# Two Aspartates and a Greasy Wall: A Nanobody Meets a Bacterial Dehydratase

## The acidic loop and its surroundings

Let's begin with an aspartate. It sits in a loop on the target, a bacterial dehydratase, with a second aspartate two positions before it and a histidine close by. Around this charged spot the surface turns greasy, with phenylalanines, a methionine and an isoleucine. A binder here has to satisfy both characters at once.

The target sequence: MSEPAPGTVLPALTFGPFSRTLLALYAGVSGDHDPVHIDIDFAREAGLPDVFAHGMLSFGVLSRVVTRWSGMACLRSFRARFVSITHVHDLITCRGTVTEYLDEAGERRARIDLVVTAQDGRTTLTGEAVVAVDGFRDPPA

The starting nanobody: QVQLQESGGGLVQAGGSLRLSCAASGSTFIIERMGWYRQAPGKQREFVAISYGDDKFYAGSVKGRFTISRDNAKNTVYLQMNSLEPEDTAVYYCNVKIEGYEYWGQGTQVTVSA

The predicted pose of the binder on its target:
């Protein structure tokens, strides 16, 4: 089995814009009715310029960089830190980079550093995933 | 289950300082928001300060006097309250949003005497 070298960049995932319609639909389906995501008057009273995206929406999008690469069955851990808000109408790009290989629980695994950036260069999320080696996309035989 | 532990309130003279803390515990999770609201007797609960990661927002009445900060390793938010005024007297409630769910602390009394 061929493993990607450390430093290998997974295919990026661009998502958005985070339209007001998307935020409203996500609020409904997720059950996260926090008014900072829905009600512009409430958001402005809380000191924000406008409504903004749910953090868990961006988290879910970020996870797809890893799961579409390795498959869900190979995912061993996935964690993220919420760094800054994703504003209404932002576009985000999710990136993953293989940083090292490790042996854990009798299994060879890869650690992947994750980052989400908005169109203006702001970092919105950082994270880490650990996946089993045989879940990586099709290395040469 | 998420549990919130608040501390740091008390009685202080005008011009003094207090530091509130609120620690979230229970499990490994993604914290979207940590911050503070307050409620004075007979008043509506009002926004004080909130951290969305590195993005920090303050009510106009506290801007320049209060500073919110986080210790991510301890999942703890702090509110440094300087130049306290009698109008800051209130019960301060920790507010956190974790994995889409909102949690409130039980409240911490802050009393500023003239």
């Amino acid at each position: 089995m061929s493993e990607p070298a450390p430093g290998t960049v997974l295919p990026a995932l661009t998502f958005g814009p985070f339209s007001r319609t998307l935020l409203a639909l996500y609020a409904g389906v997720s059950g996260d009715h926090d008014p900072v995501h829905i009600d512009i008057d409430f958001a402005r009273e809380a000191g924000l310029p406008d409504v903004f995206a749910h953090g868990m929406l961006s988290f879910g999008v970020l996870s797809r960089v890893v799961t579409r690469w390795s498959g869900m069955a190979c995912l061993r851990s996935f964690r993220a830190r919420f760094v800054s808000i994703t504003h209404v109408h932002d576009l985000i790009t999710c990136r993953g980079t293989v940083t090292e290989y490790l042996d854990e629980a009798g299994e060879r695994r890869a650690r992947i550093d994750l980052v989400v950036t908005a169109q203006d260069g702001r970092t919105t999320l950082t994270g880490e995933a650990v996946v089993a080696v045989d879940g990586f996309r099709d290395p040469p035989a | 289950q998420v549990q919130l532990q608040e501390s740091g309130g008390g009685l202080v003279q005008a011009g003094g300082s207090l530091r509130l803390s609120c620690a979230a515990s229970g499990s490994t999770f993604i914290i979207e928001r940590m911050g503070w609201y307050r409620q004075a007797p007979g008043k509506q609960r009002e926004f004080v300060a909130i951290s969305y990661g590195d993005d920090k927002f303050y009510a106009g009445s506290v801007k320049g006097r209060f500073t919110i900060s986080r210790d991510n390793a301890k999942n703890t938010v702090y509110l440094q309250m300087n130049s306290l005024e009698p109008e800051d007297t209130a019960v301060y409630y920790c507010n956190v949003k974790i994995e889409g769910y909102e949690y409130w602390g039980q409240g911490t009394q802050v009393t500023v005497s003239a």

Numbering simply runs along each chain as shown, not by an antibody scheme. The aspartate is the target's Asp34, and its neighbor is Asp32. In the starting model, the binder's Arg33 and Lys97 form salt bridges here, while its Glu32 and Glu102 bring negative charge near negative charge. Tyr52 and Phe57, in the second binding loop (CDR2), cover the greasy side.

The structures and the binding outcomes are all computer predictions, and nothing here has been measured. At each step, substitutions go into the parent sequence, meaning the best design so far.

## The greasy wall and the second loop

Consider isoleucine 30 to asparagine, tyrosine 52 to isoleucine and glycine 100 to valine. In the parent sequence, Ile30 in CDR1 lies against the target's Met56 and Phe59, Tyr52 covers Phe52, Phe82 and Ile85, and Gly100 in CDR3 only grazes Asp32 and Met56. Relative to the parent sequence, predicted affinity is lowered, and by a lot, so the parent stays. Asn30 now lies against Phe59 alone, and Ile52 loses Phe82. A likely reason is that polar asparagine suits this greasy patch poorly, though the step can't separate the three changes.

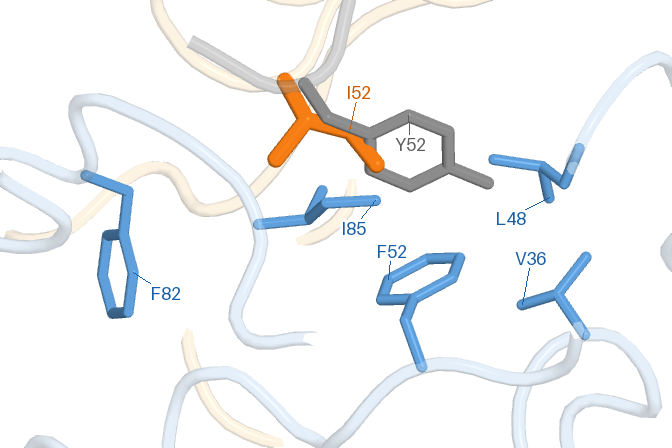
Close-up of tyrosine 52 to isoleucine near the target's Phe52, Phe82 and Ile85, with the old side chain gray, the new one orange and target residues blue. Throughout, dashed lines are the polar contacts of just the one model drawn; the discussion ignores those that don't recur across predictions.

Next, glutamate 32 to tyrosine, with glycine 100 to asparagine. Glu32, in CDR1, sits near Asp32, an uncomfortable pairing of negative charges, but its side chain also hydrogen-bonds to the backbone of Gly55 and Met56. The pair yields a binder predicted to grip the target far less firmly than the parent sequence, which is kept. The model finds no reliable placement for the new complex, so there are no new contacts to read. Losing the carboxylate that holds that backbone may contribute.

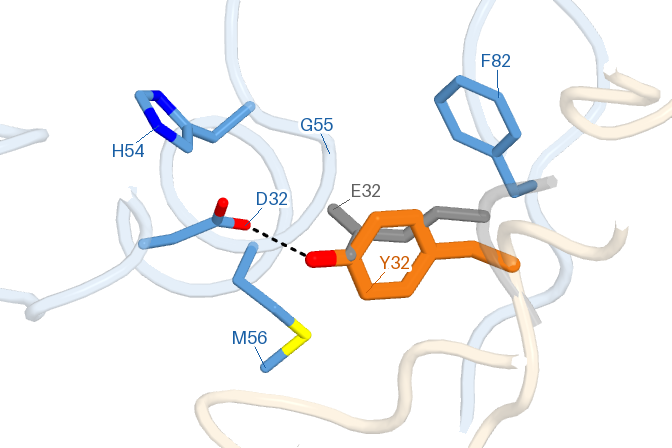
Close-up of glutamate 32 to tyrosine, with the target's Asp32, Gly55 and Met56 among the residues drawn.

Now two CDR2 neighbors: tyrosine 52 to phenylalanine and aspartate 55 to arginine. Tyr52 has its greasy partners, and Asp55 touches the target's Ser84 while its side chain hydrogen-bonds to the backbone of Ile85. The flag on this step is a possible affinity loss, predicted to be large, and the parent sequence continues unchanged. Again the pose is unreliable. Arginine reverses the charge at 55, which may cost the link to Ile85, but phenylalanine's share is unknown.

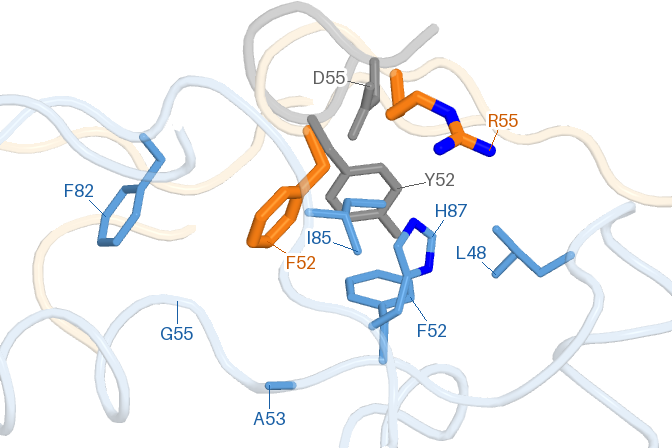
Close-up of tyrosine 52 to phenylalanine and aspartate 55 to arginine, with the target's Phe52, Phe82 and Ile85 among the residues drawn.

A broader step follows: isoleucine 30 to leucine, tyrosine 52 to threonine, glycine 53 to glutamine and glycine 100 to proline. We know Ile30, Tyr52 and Gly100 already; Gly53 just brushes the target's Phe82 and Val83. Assuming the binder acquires all four, the complex is predicted to be much less stable, and none is carried forward. No trustworthy interface comes out of the model. Small, polar threonine offers much less greasy surface than tyrosine, which is one plausible cause among several.

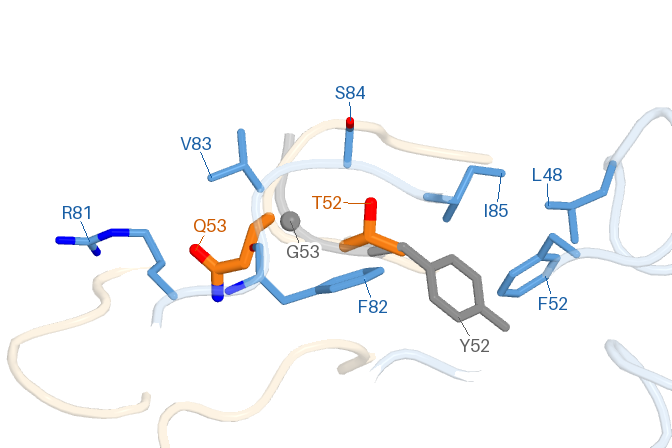
Close-up of tyrosine 52 to threonine and glycine 53 to glutamine, the variant laid onto the earlier design's pose, with the target's Phe52, Phe82 and Val83 among the residues drawn.

## The charged center

Here we take glutamate 32 to histidine, glycine 53 to isoleucine and lysine 97 to serine. Lys97, in CDR3, is the residue to watch: it bridges to both Asp32 and Asp34 and hydrogen-bonds to the target's His37. Together these substitutions are predicted to weaken binding to the target strongly, and the parent sequence holds. The complex has no dependable pose. Serine carries no charge, so losing the answer to two aspartates is a reasonable suspect, not a proven one.

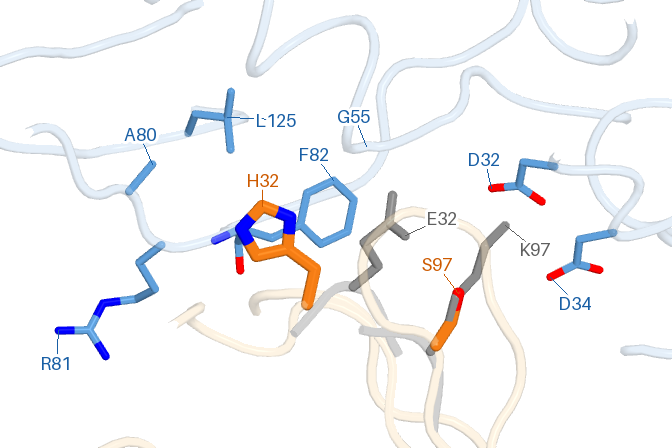
Close-up of glutamate 32 to histidine and lysine 97 to serine, the variant laid onto the earlier design's pose, with the target's Asp32 and Asp34 among the residues drawn.

Back along CDR2, we try glycine 53 to valine with aspartate 55 to arginine. Gly53 makes only marginal contact, while Asp55 holds the backbone of Ile85. According to the structural model, the pair plainly decreases binding, and the parent sequence remains. Yet Val53 now lies against Phe82, Val83, Ser84 and Ile85, and Arg55 hydrogen-bonds to the target's His87. What disappears is Asp55's bond to Ile85 and the backbone pairing of the binder's Asp54 with Val83. The new contacts may not repay those polar losses.

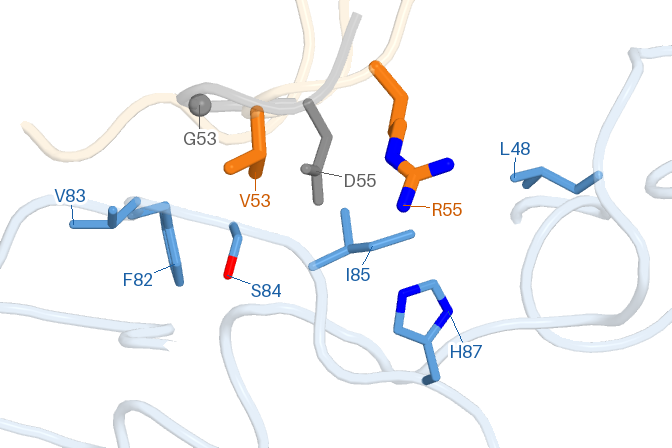
Close-up of glycine 53 to valine and aspartate 55 to arginine, with the target's Val83, Ile85 and His87 among the residues drawn.

Consider glutamate 32 to glutamine, arginine 33 to lysine and tyrosine 52 to valine. Glu32 holds the backbone of Gly55 and Met56, Arg33 bridges to Asp34, and Tyr52 covers the greasy wall. Relative to the parent sequence, predicted affinity is much lower, and nothing is adopted. Lys33 keeps the salt bridge, so that contact doesn't explain the result. Gln32 lies against Met56 and Phe82 without the backbone bonds, and Val52 keeps only Ile85. The smaller side chain at 52 probably leaves greasy surface uncovered.

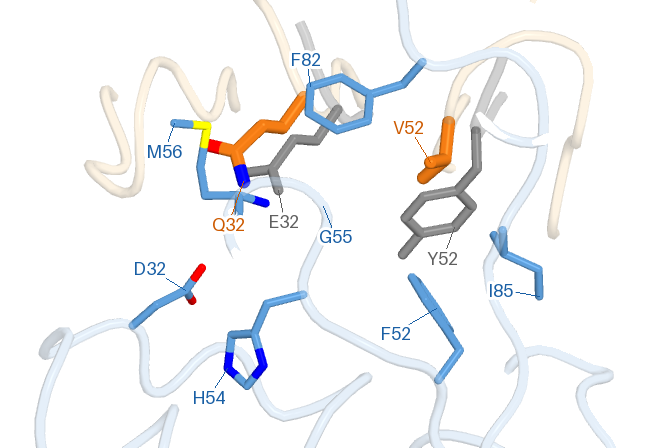
Close-up of tyrosine 52 to valine and glutamate 32 to glutamine, with the target's Phe52, Gly55 and Ile85 among the residues drawn.

## The strand edge and the third loop

Asp54 pairs backbone to backbone with the target's Val83. We change aspartate 54 to phenylalanine, along with glycine 100 to lysine beside the acidic loop. This yields a binder predicted to grip the target less firmly, a plain loss, and the parent sequence stays. Phe54 keeps the pairing and adds contact with Val83; Lys100 reaches Asp32 and the backbone of the target's Ser30. Those gains look favorable, so the contacts don't account for the loss, although Ile30 does give up Met56.

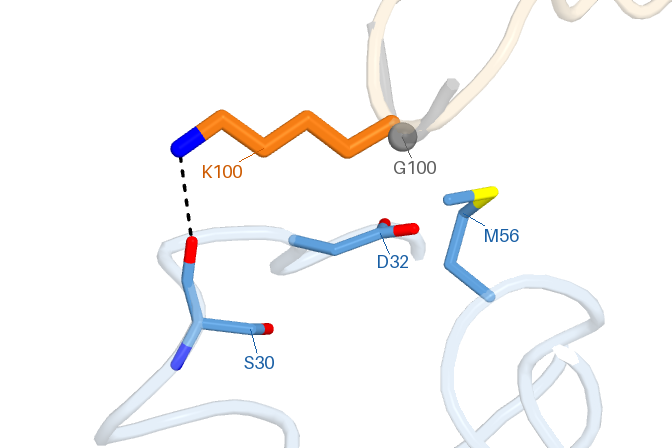
Close-up of glycine 100 to lysine near the target's Ser30, Asp32 and Met56.

The same position returns with aspartate 54 to glutamate, now joined by glutamate 99 to alanine. Glu99, in CDR3, leans on Met56. The flag here is a possible affinity gain, of plain size, and both substitutions enter the parent sequence. Glu54 keeps the backbone pairing and adds contact with Val83, while Ala99 has only a light touch on Met56. Removing one negative charge from an acidic neighborhood may help, but the step doesn't say which substitution matters.

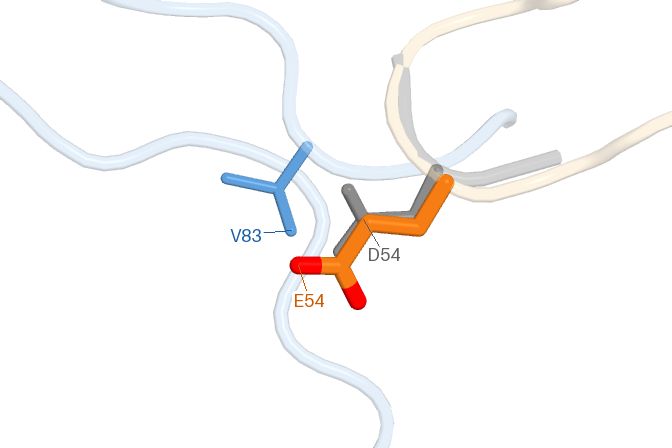
Close-up of aspartate 54 to glutamate beside the target's Val83.

## The first loop, from Phe59 to Asp34

From this new parent we take isoleucine 30 to valine, glutamate 32 to serine, arginine 33 to aspartate and alanine 99 to phenylalanine. Ile30 now covers Phe59 and Phe82, Glu32 holds Gly55's backbone, Arg33 bridges to Asp34, and Ala99 grazes Met56. Assuming the binder acquires all four, the complex is predicted to be far less stable, so the parent sequence is untouched. Val30 keeps its partners, Ser32 keeps only Phe82, and Phe99 gains little. Asp33 loses the bridge; a negative residue facing Asp34 is the likeliest trouble.

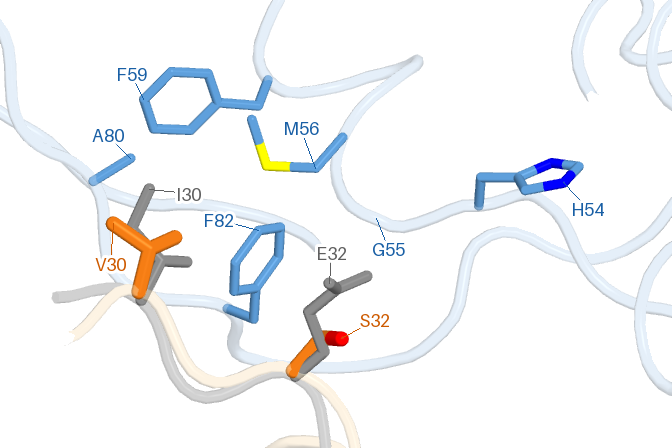
Close-up of isoleucine 30 to valine and glutamate 32 to serine, with the target's Gly55, Phe59 and Phe82 among the residues drawn.

Staying in CDR1, we meet phenylalanine 29 to tyrosine and isoleucine 31 to glycine. Phe29 leans on Phe59, and Ile31 lightly meets Phe82. The two are predicted to weaken binding to the target severely, and the parent sequence carries on. Neither new residue keeps lasting contact, and neighboring Ile30 loses both Phe59 and Phe82. Glycine has no side chain to offer a greasy surface, which may be part of the cost.

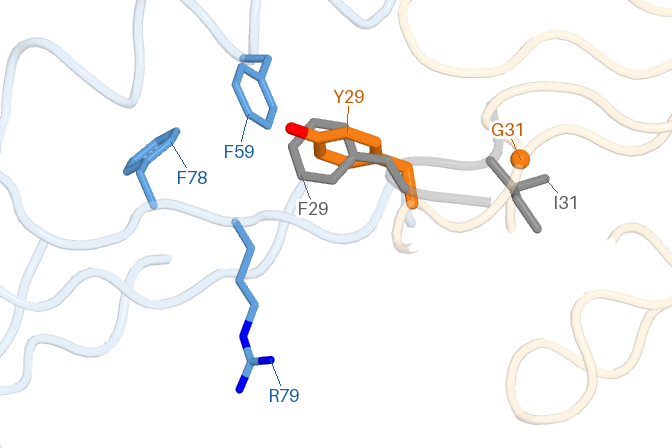
Close-up of phenylalanine 29 to tyrosine and isoleucine 31 to glycine near the target's Phe59, Phe78 and Arg79.

Then arginine 33 to alanine, with tyrosine 52 to phenylalanine. Arg33 bridges to Asp34; Tyr52 currently lies against Phe52 and Ile85. According to the structural model, this decreases binding by a wide margin, and the parent sequence is retained. Phe52 in the binder actually covers more, adding Phe82 and Ser84, whereas Ala33 reaches nothing. The loss therefore may lie in leaving Asp34 without its polar partner at 33.

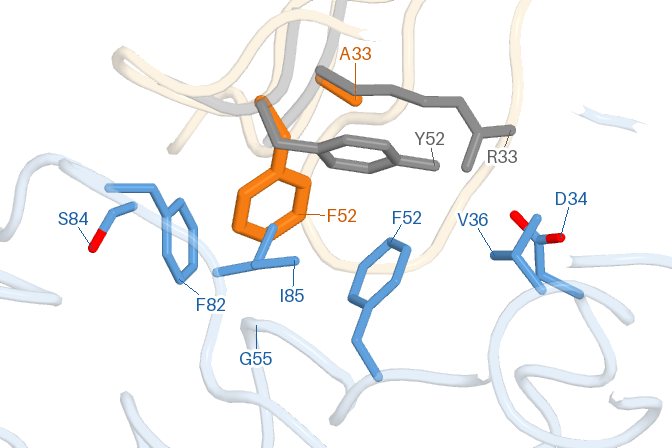
Close-up of tyrosine 52 to phenylalanine and arginine 33 to alanine, with the target's Asp34, Phe52 and Phe82 among the residues drawn.

Consider tyrosine 52 to threonine and aspartate 55 to glutamate. Tyr52 has the same greasy partners as before, and Asp55 holds Ser84 and the backbone of Ile85. Relative to the parent sequence, predicted affinity is lowered sharply, and neither substitution is kept. Glu55 preserves its predecessor's contacts, while Thr52 retains only Ile85. That points toward the loss of tyrosine's large aromatic surface, without proving it.

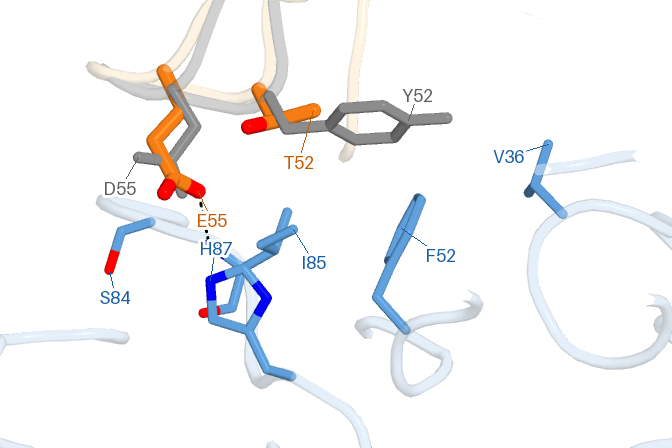
Close-up of tyrosine 52 to threonine and aspartate 55 to glutamate, with the target's Phe52, Ser84 and Ile85 among the residues drawn.

A four-part step: phenylalanine 29 to isoleucine, arginine 33 to glutamine, tyrosine 52 to asparagine and tyrosine 58 to methionine. Phe29 meets Phe59, Arg33 bridges to Asp34, Tyr52 covers Phe52 and Ile85, and Tyr58 in CDR2 skims Gly47. The resulting binder is predicted to grip the target far less firmly, leaving the parent sequence in place. No reliable pose emerges. Asparagine is small and polar where the target is greasy, a likely but unisolated problem.

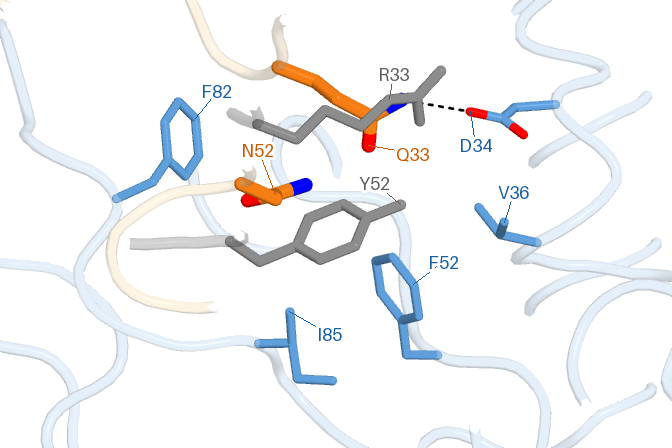
Close-up of tyrosine 52 to asparagine and arginine 33 to glutamine, with the target's Asp34, Phe52 and Ile85 among the residues drawn.

## Greasy contacts at the rim

Leucine comes in twice here: isoleucine 30 to leucine and phenylalanine 57 to leucine, with glutamate 102 to glutamine. Ile30 covers Phe59 and Phe82; Phe57 lies against Gly47, Leu48 and Ile85; Glu102 puts negative charge near Asp34. Flag this one as a possible affinity gain, again plain in size, and all three join the parent sequence. Leu30 adds Met56, Leu57 trades Gly47 for Phe52, and Gln102 stays lightly beside Asp34. Glutamine removes a charge clash, which may help, but the leucines could share the credit.

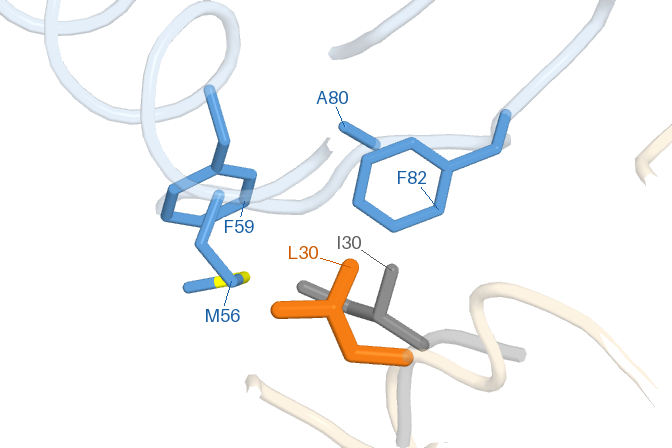
Close-up of isoleucine 30 to leucine near the target's Met56, Phe59, Ala80 and Phe82.

Glycine 53 to methionine comes next, with tyrosine 58 to serine. Both old residues make marginal contacts, Gly53 with Phe82 and Val83, Tyr58 with Ala46 and Gly47. Assuming the binder acquires them, the complex is predicted to be much less stable, and the parent sequence stands. Met53 lies against Phe82, Ser84 and Ile85, and Ser58 pairs with Ala46 through backbone. But Tyr52 leaves Phe82 for His37, and Glu32 loses Met56. A bulky side chain in place of glycine may be crowding its neighbors.

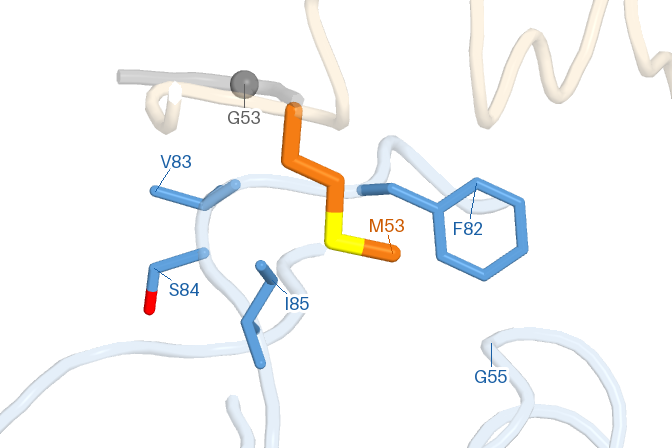
Close-up of glycine 53 to methionine, with the target's Phe82, Val83 and Ile85 among the residues drawn.

## Back to the aspartates

Four substitutions now: phenylalanine 29 to aspartate, arginine 33 to tyrosine, tyrosine 58 to asparagine and tyrosine 101 to glutamine. Arg33 bridges to Asp34, Tyr58 skims Ala46 and Gly47, and Phe29 and Tyr101 have no lasting contact. Together they are predicted to strengthen binding to the target, plainly, and all four are carried forward. Tyr33 replaces the salt bridge with a hydrogen bond to Asp34; the other three positions touch the target no more than before. An uncharged polar partner seems sufficient at 33, though the contacts don't really explain the gain.

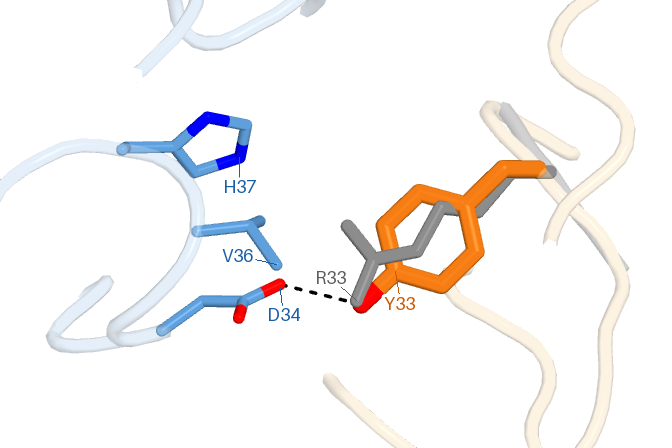
Close-up of arginine 33 to tyrosine near the target's Asp34, Val36 and His37.

Finally in this region, glutamate 32 to valine, isoleucine 50 to tyrosine, tyrosine 52 to tryptophan and aspartate 55 to arginine. Glu32 holds Gly55's backbone, Ile50 lies against Phe52, Tyr52 spans Phe52, Phe82, Ser84 and Ile85, and Asp55 holds Ile85's backbone. According to the structural model, these decrease binding greatly, so the parent sequence is unchanged. The pose can't be trusted. Valine and arginine both remove acids that hold target backbone, a plausible cause, while tryptophan's effect stays hidden.

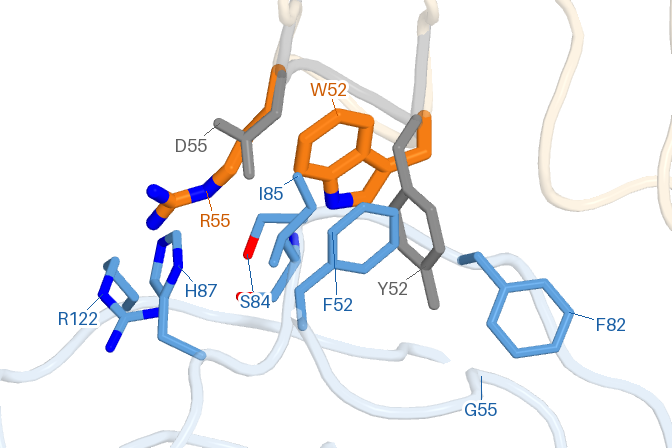
Close-up of tyrosine 52 to tryptophan and aspartate 55 to arginine, the variant laid onto the earlier design's pose, with the target's Phe52, Phe82 and Ile85 among the residues drawn.

## The finished complex

The parent sequence at this point is the overall best, and it is predicted to bind far better than the starting nanobody.

The final design: QVQLQESGGGLVQAGGSLRLSCAASGSTDLIEYMGWYRQAPGKQREFVAISYGEDKLNAGSVKGRFTISRDNAKNTVYLQMNSLEPEDTAVYYCNVKIAGQQYWGQGTQVTVSA

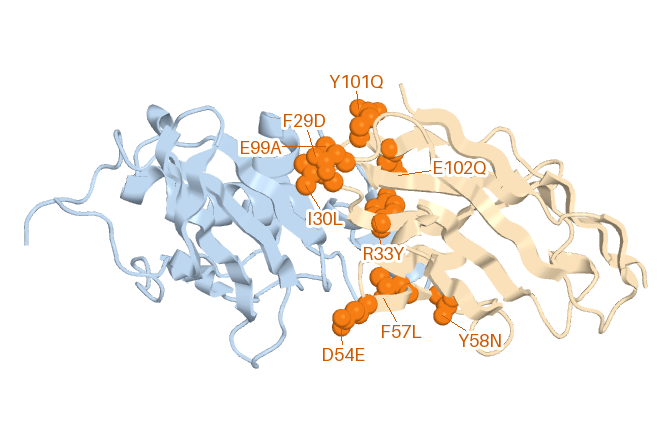
The whole final complex, with the target pale blue, the binder pale orange and the side chains that differ from the start shown as orange spheres.

## What this target wants from a binder

The predictions favor a binder that answers the aspartates without adding more negative charge around them. Lys97 bridges to both and reaches His37; its one replacement, serine, came in a losing group. At 33, a polar partner for Asp34 looks useful: tyrosine appears in a winning group, while alanine and aspartate appear in losing ones. Lysine also lost despite keeping its bridge, so that contact alone isn't enough.

On the greasy side, the predictions favor keeping Tyr52. Every replacement tried came in a losing group, even phenylalanine, though never alone. Position 30 wants a greasy side chain; leucine is in the final design, but it also appeared in a losing group. Leu57 covers Leu48, Phe52 and Ile85.

Acids still have a place where they hold backbone. Glu32 and Asp55 do this in the final design, and no step replacing either one won. Glu54 keeps the backbone pairing with Val83 and touches its side.

What to avoid, then? Side chains at Gly53 and Gly100 lost in every combination tried, even when they gained contacts. Surplus acids near Asp34 are also worth questioning, since the steps removing Glu99 and Glu102 both won, each in company. Most of these lessons come from grouped substitutions, so single changes would be the natural next test.